Biochemist: The target is magnesium-dependent phosphatase-1 from Pyrobaculum: MLIALDLDGTVWDHHDISSLYPPFKRVSPLKIQDNRGAEVTLRKHVRDFLQWARNSGHIITTLSWNDFQVAYQALRAFEIDAYFHYLVIEPHPRKDKMLYYLLRRIKAERGVEIKPQDIVYIDDRDIHIREIWENIGPVRFIQFGIDVKCFLEIIPLLSA

The starting design is an 89-residue minibinder: MPERYLEGLSEEDRRVYRELYRAAARELRARYPELSPERFPNGFVGYARYLAVELLGMSSEEEVENFLRTGKLTESQRRRLLRKIRRRR

The two are predicted to dock like this:
Amino acid sequence: MLIALDLDGTVWDHHDISSLYPPFKRVSPLKIQDNRGAEVTLRKHVRDFLQWARNSGHIITTLSWNDFQVAYQALRAFEIDAYFHYLVIEPHPRKDKMLYYLLRRIKAERGVEIKPQDIVYIDDRDIHIREIWENIGPVRFIQFGIDVKCFLEIIPLLSA
Amino acid sequence: MPERYLEGLSEEDRRVYRELYRAAARELRARYPELSPERFPNGFVGYARYLAVELLGMSSEEEVENFLRTGKLTESQRRRLLRKIRRRR
């Protein structure tokens, strides 16, 4: 499957990481600080989930409306960037377009045509999913904080 | 547009970004009425800068990345942006 993860409010607790001031430093296993002392906390079990997804042979991507350089530095500071096969982070709201071009890239690079029903999109907000359904197809949506309360709850949903 | 996102920019660039921001905010609120600049300030600012990429027709990944990092505009780019923003209204 392709697993597409939002960042703000989903992978970490902060709702707008691009509003912070890099560089970030890691201050504990789940916390980083920007250069002004603002803290960002990684969601519990995110690393366990990412490791599980890699071990299960899933393709993992971000799908994020953010400034790439700031969000990437946060991923680096949490040391979770390497779990992702793709980092799709763009400063505009059209996640359907981000996903469209990613699917073409995966086909070109891996020879795999991923069908919409083989895609799971995880986001704390539901503001983008309608555009994805309209323009991509029947992508499976899991609303973090509504459908699941932590990342470990996602594993049984994806394990059929 | 919050003043902190305009730091390091010339007065001419700031004027253009304020117009870009108004256009971006109008578009985002129309498309996503549940969003607000108060709760999602960087999304609105980031999109305003990305609108400049689209309106100027920047094609190379390197050009886009450098522009999004610096935010600086030439006089020609400022004129083109202001004209294109007006046409979107």
């Amino acid at each position: 499957m392709l697993i597409a993860l939002d960042l703000d409010g989903t992978v970490w607790d902060h709702h707008d990481i691009s509003s912070l001031y890099p560089p970030f430093k890691r201050v504990s296993p789940l916390k980083i600080q920007d250069n002004r002392g603002a803290e960002v906390t990684l969601r519990k079990h995110v690393r366990d989930f990412l490791q599980w997804a890699r071990n299960s042979g899933h393709i993992i991507t971000t799908l994020s409306w953010n400034d790439f350089q700031v969000a990437y530095q946060a991923l680096r500071a949490f040391e979770i960037d390497a779990y992702f096969h793709y980092l799709v982070i763009e400063p505009h709201p059209r996640k359907d377009k981000m996903l469209y071009y990613l699917l073409r890239r995966i086909k070109a690079e891996r020879g795999v045509e991923i069908k919409p029903q083989d895609i799971v999109y995880i986001d704390d907000r539901d503001i983008h999913i309608r555009e994805i359904w309209e323009n991509i197809g029947p992508v499976r949506f899991i609303q973090f904080g509504i459908d699941v309360k932590c990342f470990l709850e996602i594993i049984p949903l994806l394990s059929a | 547009m919050p003043e902190r996102y305009l730091e390091g920019l010339s007065e001419e660039d700031r004027r253009v970004y304020r117009e870009l921001y108004r256009a971006a905010a109008r578009e985002l609120r129309a498309r996503y009425p549940e969003l607000s600049p108060e709760r999602f300030p960087n999304g609105f600012v980031g999109y305003a800068r990305y609108l400049a990429v689209e309106l100027l027709g920047m094609s190379s990944e390197e050009e886009v990345e450098n522009f999004l990092r610096t935010g600086k505009l030439t006089e020609s780019q400022r004129r083109r942006l202001l004209r294109k923003i007006r046409r979107r209204r």

Where does it sit?

Structural biologist: Mostly against loops, around the target's Asp16, Trp65, Pro91 to Pro93, and Ile127. Every structure and outcome here is computed rather than measured.

Biochemist: Binder Gly43, in helix 2, grazes target Asp16 and Trp65. Does glycine 43 to aspartate weaken or strengthen the grip?

Structural biologist: It greatly weakens the predicted grip, and no reliable pose emerges. An acid here may crowd the site and repel Asp16.

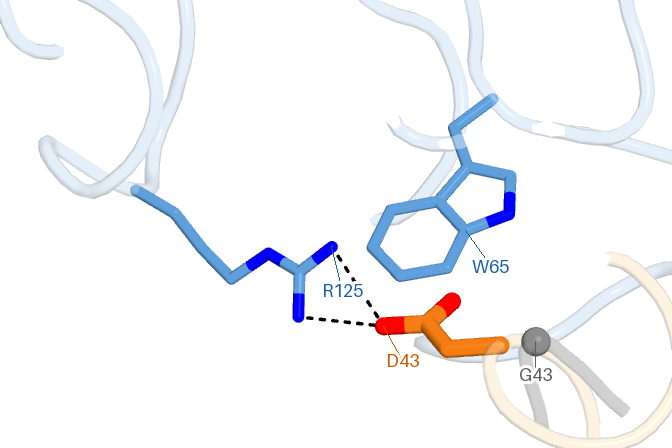
Glycine 43 to aspartate near target Trp65 and Arg125, with the old residue gray, the new orange and the target's blue. Here and below, any dashes link polar atoms that lie close in one sampled model; the text counts only contacts that most of the models share.

Biochemist: Binder Tyr47, also in helix 2, rests on target His92 and Pro93. Rate tyrosine 47 to serine.

Structural biologist: Very harmful, the prediction says. The binder's placement becomes uncertain, probably because serine cannot replace the ring's broad surface.

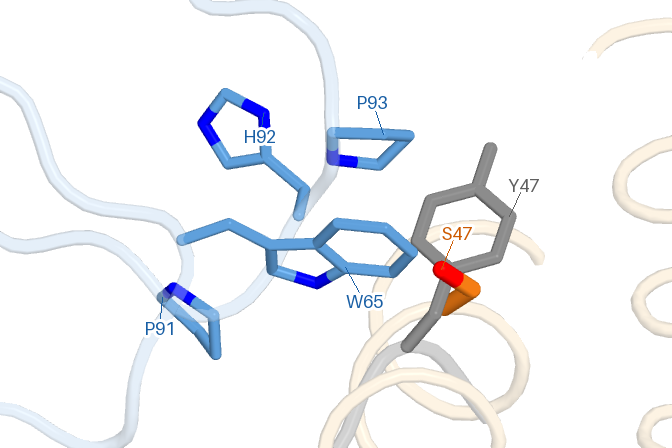
Tyrosine 47 to serine, with target Trp65, Pro91, His92 and Pro93.

Biochemist: Arg4, in a binder loop, lies against target Tyr21 and hydrogen-bonds to it and the Ser19 backbone. Does the arginine 4 to tryptophan mutant bind more tightly or more loosely?

Structural biologist: More loosely, as modelled. There is no trustworthy pose, but tryptophan presumably cannot reproduce arginine's hydrogen bonds.

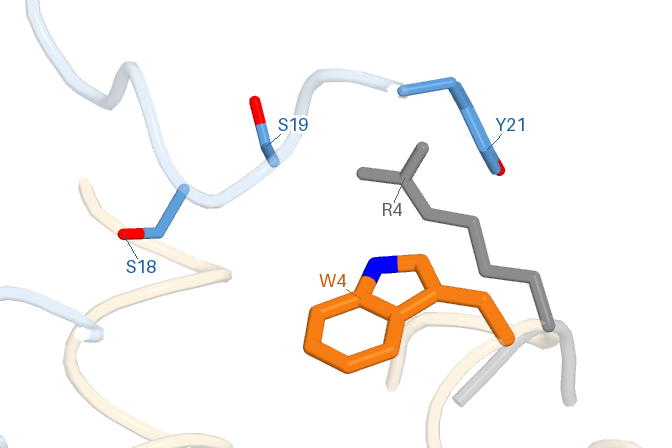
Arginine 4 to tryptophan, laid onto the earlier pose, with target Ser18, Ser19 and Tyr21.

Biochemist: The binder's loop residue Tyr32 touches target Pro93, Ile127 and Glu131, hydrogen-bonding to the last. Would tyrosine 32 to methionine change binding?

Structural biologist: Yes, predicted binding is weaker, and the pose is unresolved. Methionine is hydrophobic but lacks the ring and hydroxyl, either of which may matter.

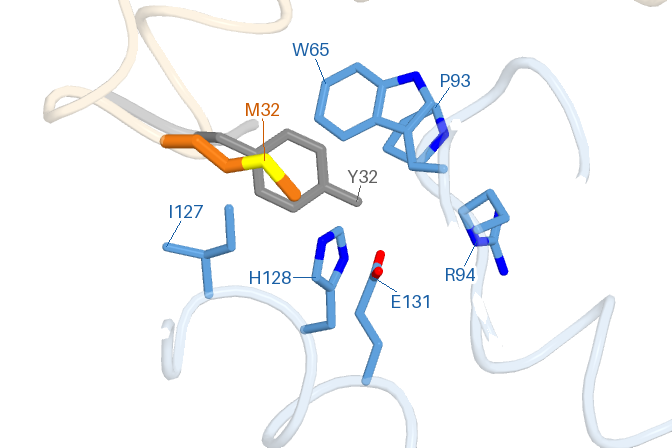
Tyrosine 32 to methionine among target residues including Pro93, Ile127 and Glu131.

Biochemist: Binder Arg39, in a loop, only brushes target His15. Is arginine 39 to alanine a good or bad idea?

Structural biologist: Neither; computed binding holds steady. Alanine brushes His15 too, suggesting the long side chain adds little. The starting design remains our template, the best so far.

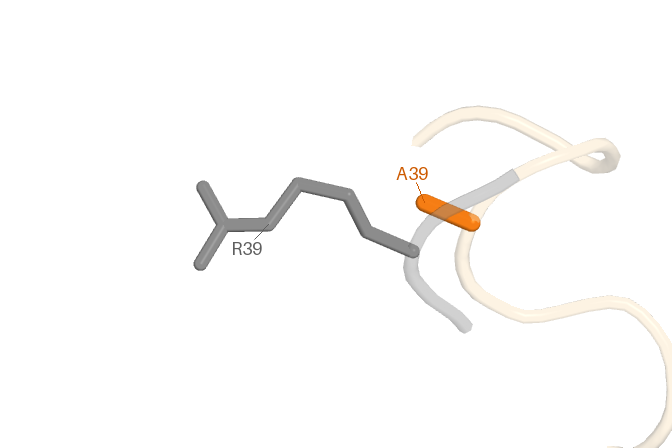
Arginine 39 to alanine, with no target residue close enough to draw.

Biochemist: Binder Phe67, in helix 3, has no consistent target contact. What does phenylalanine 67 to leucine do to the grip?

Structural biologist: Strengthens it, in the prediction, so this mutant becomes the template. Leucine has no consistent contact either, so the contacts don't explain the gain.

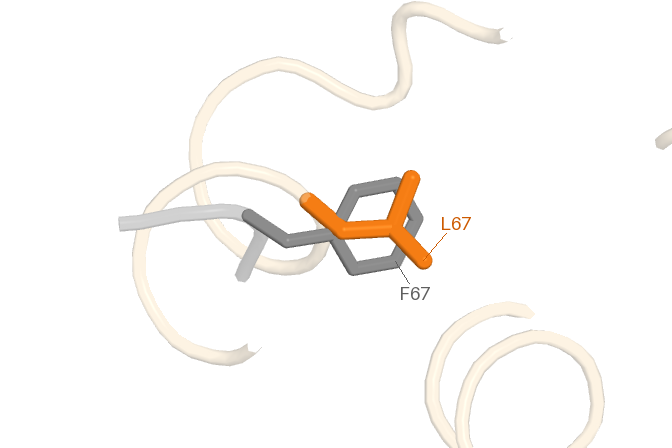
Phenylalanine 67 to leucine, with no target residue near enough to show.

Biochemist: Binder Asn42, in helix 2, leans on target Ser19. How do you rate asparagine 42 to glycine?

Structural biologist: Highly beneficial to predicted binding, and it joins Leu67 in the template. Gly42's backbone hydrogen-bonds to target Asp16, as Asn42's does in the starting design. Removing the side chain may let that backbone settle more comfortably.

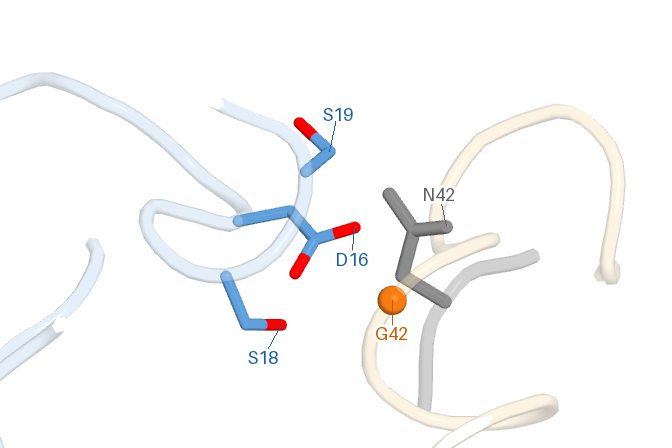
Asparagine 42 to glycine, with target Asp16, Ser18 and Ser19.

Biochemist: The backbone of binder Arg39 now hydrogen-bonds to target His15. Is binding tighter or looser with arginine 39 to phenylalanine?

Structural biologist: Much looser than the template's, by prediction. Phe39 merely skims target His15 and Arg125. Binder Gly42 gains a backbone hydrogen bond to target Ser18, but binder Tyr50 leaves target Pro91. Since alanine is tolerated on the earlier template, the bulky ring seems likelier to blame than the lost charge.

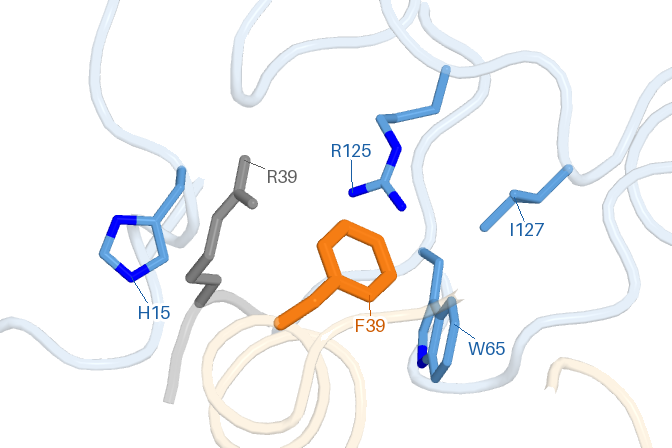
Arginine 39 to phenylalanine, the old binder laid onto the new pose, with target His15, Trp65, Arg125 and Ile127.

Biochemist: Binder Leu68, in helix 3, meets target Pro91. Would leucine 68 to tyrosine make any difference?

Structural biologist: Yes, modelled binding weakens. Tyr68 keeps no stable target contact, perhaps because its ring fits poorly. Gains elsewhere, including binder Tyr32 against target His128, don't compensate, and binder Glu34 nears the like-charged target Asp126.

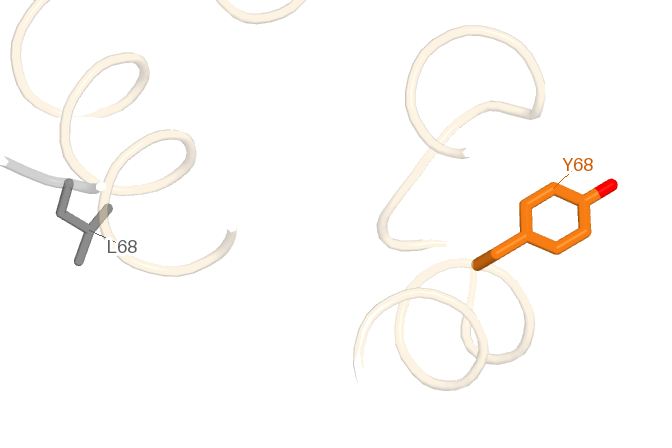
Leucine 68 to tyrosine, the old binder laid onto the new pose, with no target residue close enough to draw.

Biochemist: Phe40, in a binder loop, sits against target Asp16 and Trp65. Phenylalanine 40 to isoleucine: good or bad idea?

Structural biologist: Bad; predicted binding drops sharply. Ile40 keeps only Trp65, and the pose shifts. New contacts form, but binder Arg4, Leu28 and Leu35 lose their packing against target Tyr21, Trp65 and Ile127, respectively. The flat ring probably helps orient the whole binder.

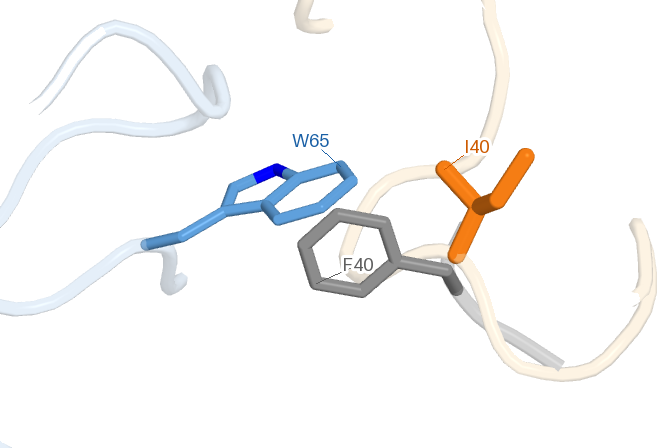
Phenylalanine 40 to isoleucine, the old binder laid onto the new pose, with target Trp65.

Biochemist: The binder's loop residue Glu34 touches target Ile127. Does glutamate 34 to tryptophan strengthen or weaken the hold?

Structural biologist: It weakens the computed hold. Trp34 still touches Ile127, but the binder shifts: its Pro41 gains target Trp65 and Asn66, while its Leu28 loses Trp65 and its Tyr32 loses the hydrogen bond to target Glu131. The added bulk may force a poorer arrangement.

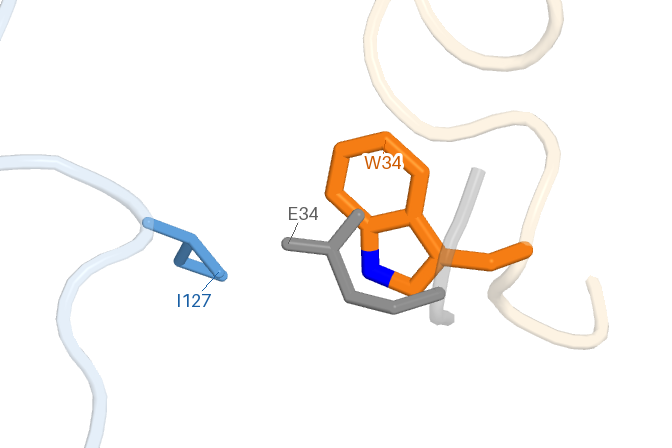
Glutamate 34 to tryptophan beside target Ile127.

Biochemist: Binder Gly42 has that backbone bond to target Asp16. Rate glycine 42 to glutamate.

Structural biologist: Very harmful, as predicted. Glu42 presses against target Asp16, Ser18 and Ser19, putting acid beside acid. Binder Glu54 gains a salt bridge to target Lys97, but binder Arg4 comes off target Tyr21. As asparagine also trails glycine, space is probably tight, with repulsion adding to the cost.

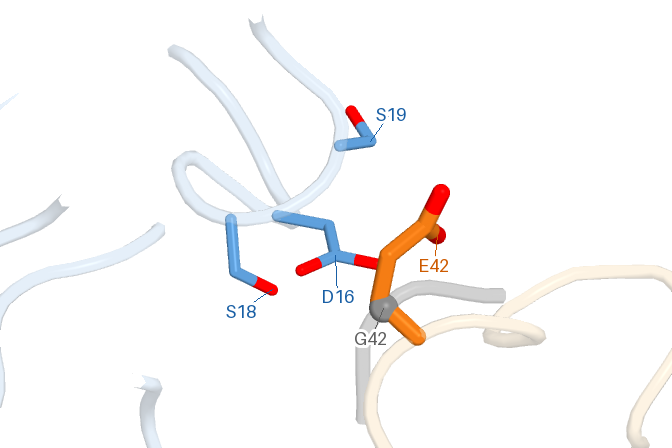
Glycine 42 to glutamate, with target Asp16, Ser18 and Ser19.

Biochemist: Binder Gly46, in helix 2, scarcely reaches target Pro91. Does the glycine 46 to isoleucine mutant bind more tightly or more loosely?

Structural biologist: More tightly, in the model, and it becomes the template. Ile46 nestles against target Asp67 and Pro91, apparently filling a gap. Binder Pro2 also reaches target Ser19, and binder Arg4 gains contact with target Pro22 and a salt bridge to target Asp67.

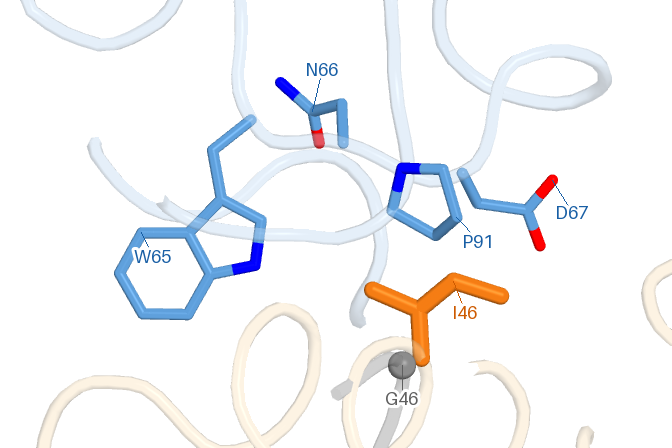
Glycine 46 to isoleucine, with target Trp65, Asn66, Asp67 and Pro91.

Biochemist: With binder Ile46 against target Asp67 and Pro91, would isoleucine 46 to valine alter binding?

Structural biologist: No, predicted binding is essentially unchanged, and the template keeps isoleucine. Valine touches the same residues, so a smaller branched side chain seems sufficient.

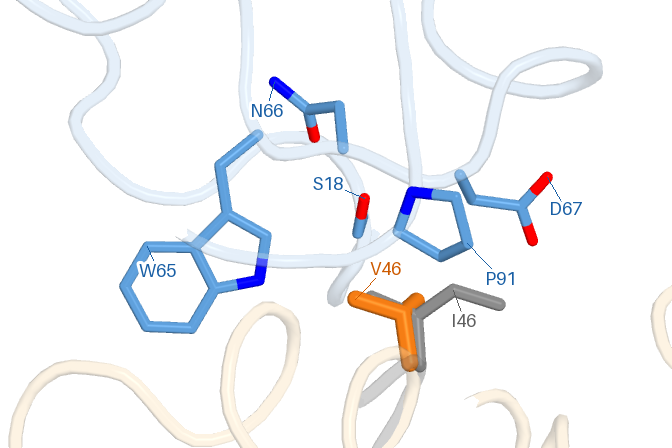
Isoleucine 46 to valine among target residues including Asp67 and Pro91.

Biochemist: At that same contact, is isoleucine 46 to lysine a good or bad mutation?

Structural biologist: Bad; expected affinity falls steeply. Lys46 keeps target Pro91 and hydrogen-bonds to target Ser18, Asn66 and the Trp65 backbone. However, binder Pro2, Arg4 and Tyr32 lose target Ser19, Pro22 and His128, respectively. Confining a long, charged side chain probably costs more than those bonds repay.

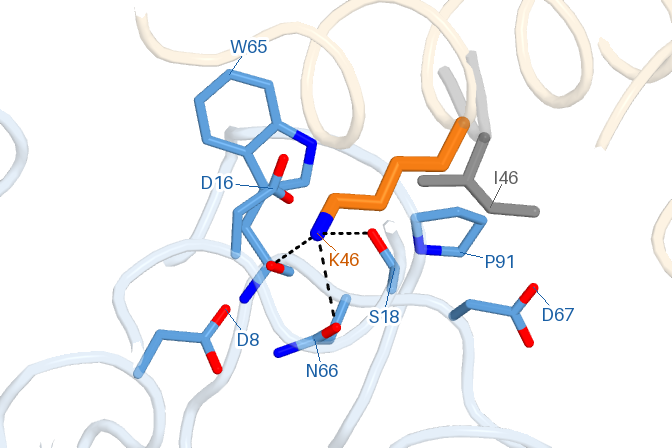
Isoleucine 46 to lysine among target residues including Ser18, Trp65, Asn66 and Pro91.

Biochemist: Which design comes out best?

Structural biologist: The one carrying Leu67, Gly42 and Ile46. It has a confidently modelled interface and is predicted to bind far better than the start. Its sequence is: MPERYLEGLSEEDRRVYRELYRAAARELRARYPELSPERFPGGFVIYARYLAVELLGMSSEEEVENLLRTGKLTESQRRRLLRKIRRRR

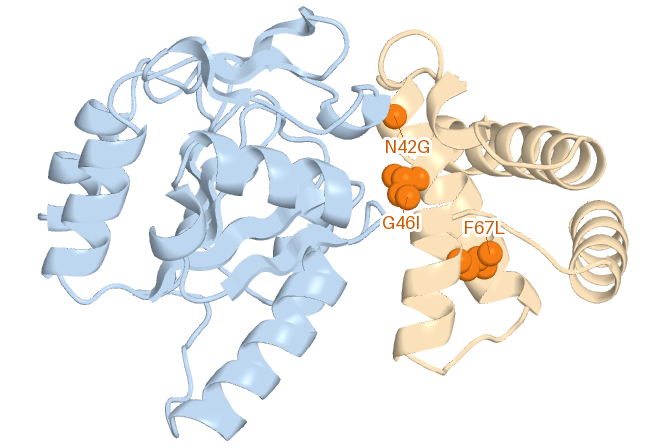
The final complex, with the target pale blue, the binder pale orange and side chains that differ from the start as orange spheres.

Biochemist: So what does this target want from a binder?

Structural biologist: The predictions favor aromatic rings against its loops: binder Phe40 on target Asp16 and Trp65, Tyr47 on target His92 and Pro93, and Tyr32 on target Pro93 and Ile127, with a hydrogen bond to Glu131. Binder Leu28, Leu35 and Tyr50 extend that surface, though no mutation tests them.

On the binder they also favor arginine at 4 for polar contacts, glycines at 42 and 43 where the backbone meets target Asp16, and isoleucine or valine at 46 plus leucine at 68 against target Pro91. Leucine at 67 helps for no evident reason. They disfavor acids at 42 and 43, lysine at 46, bulky rings at 34, 39 and 68, and giving up the rings at 32, 40 and 47.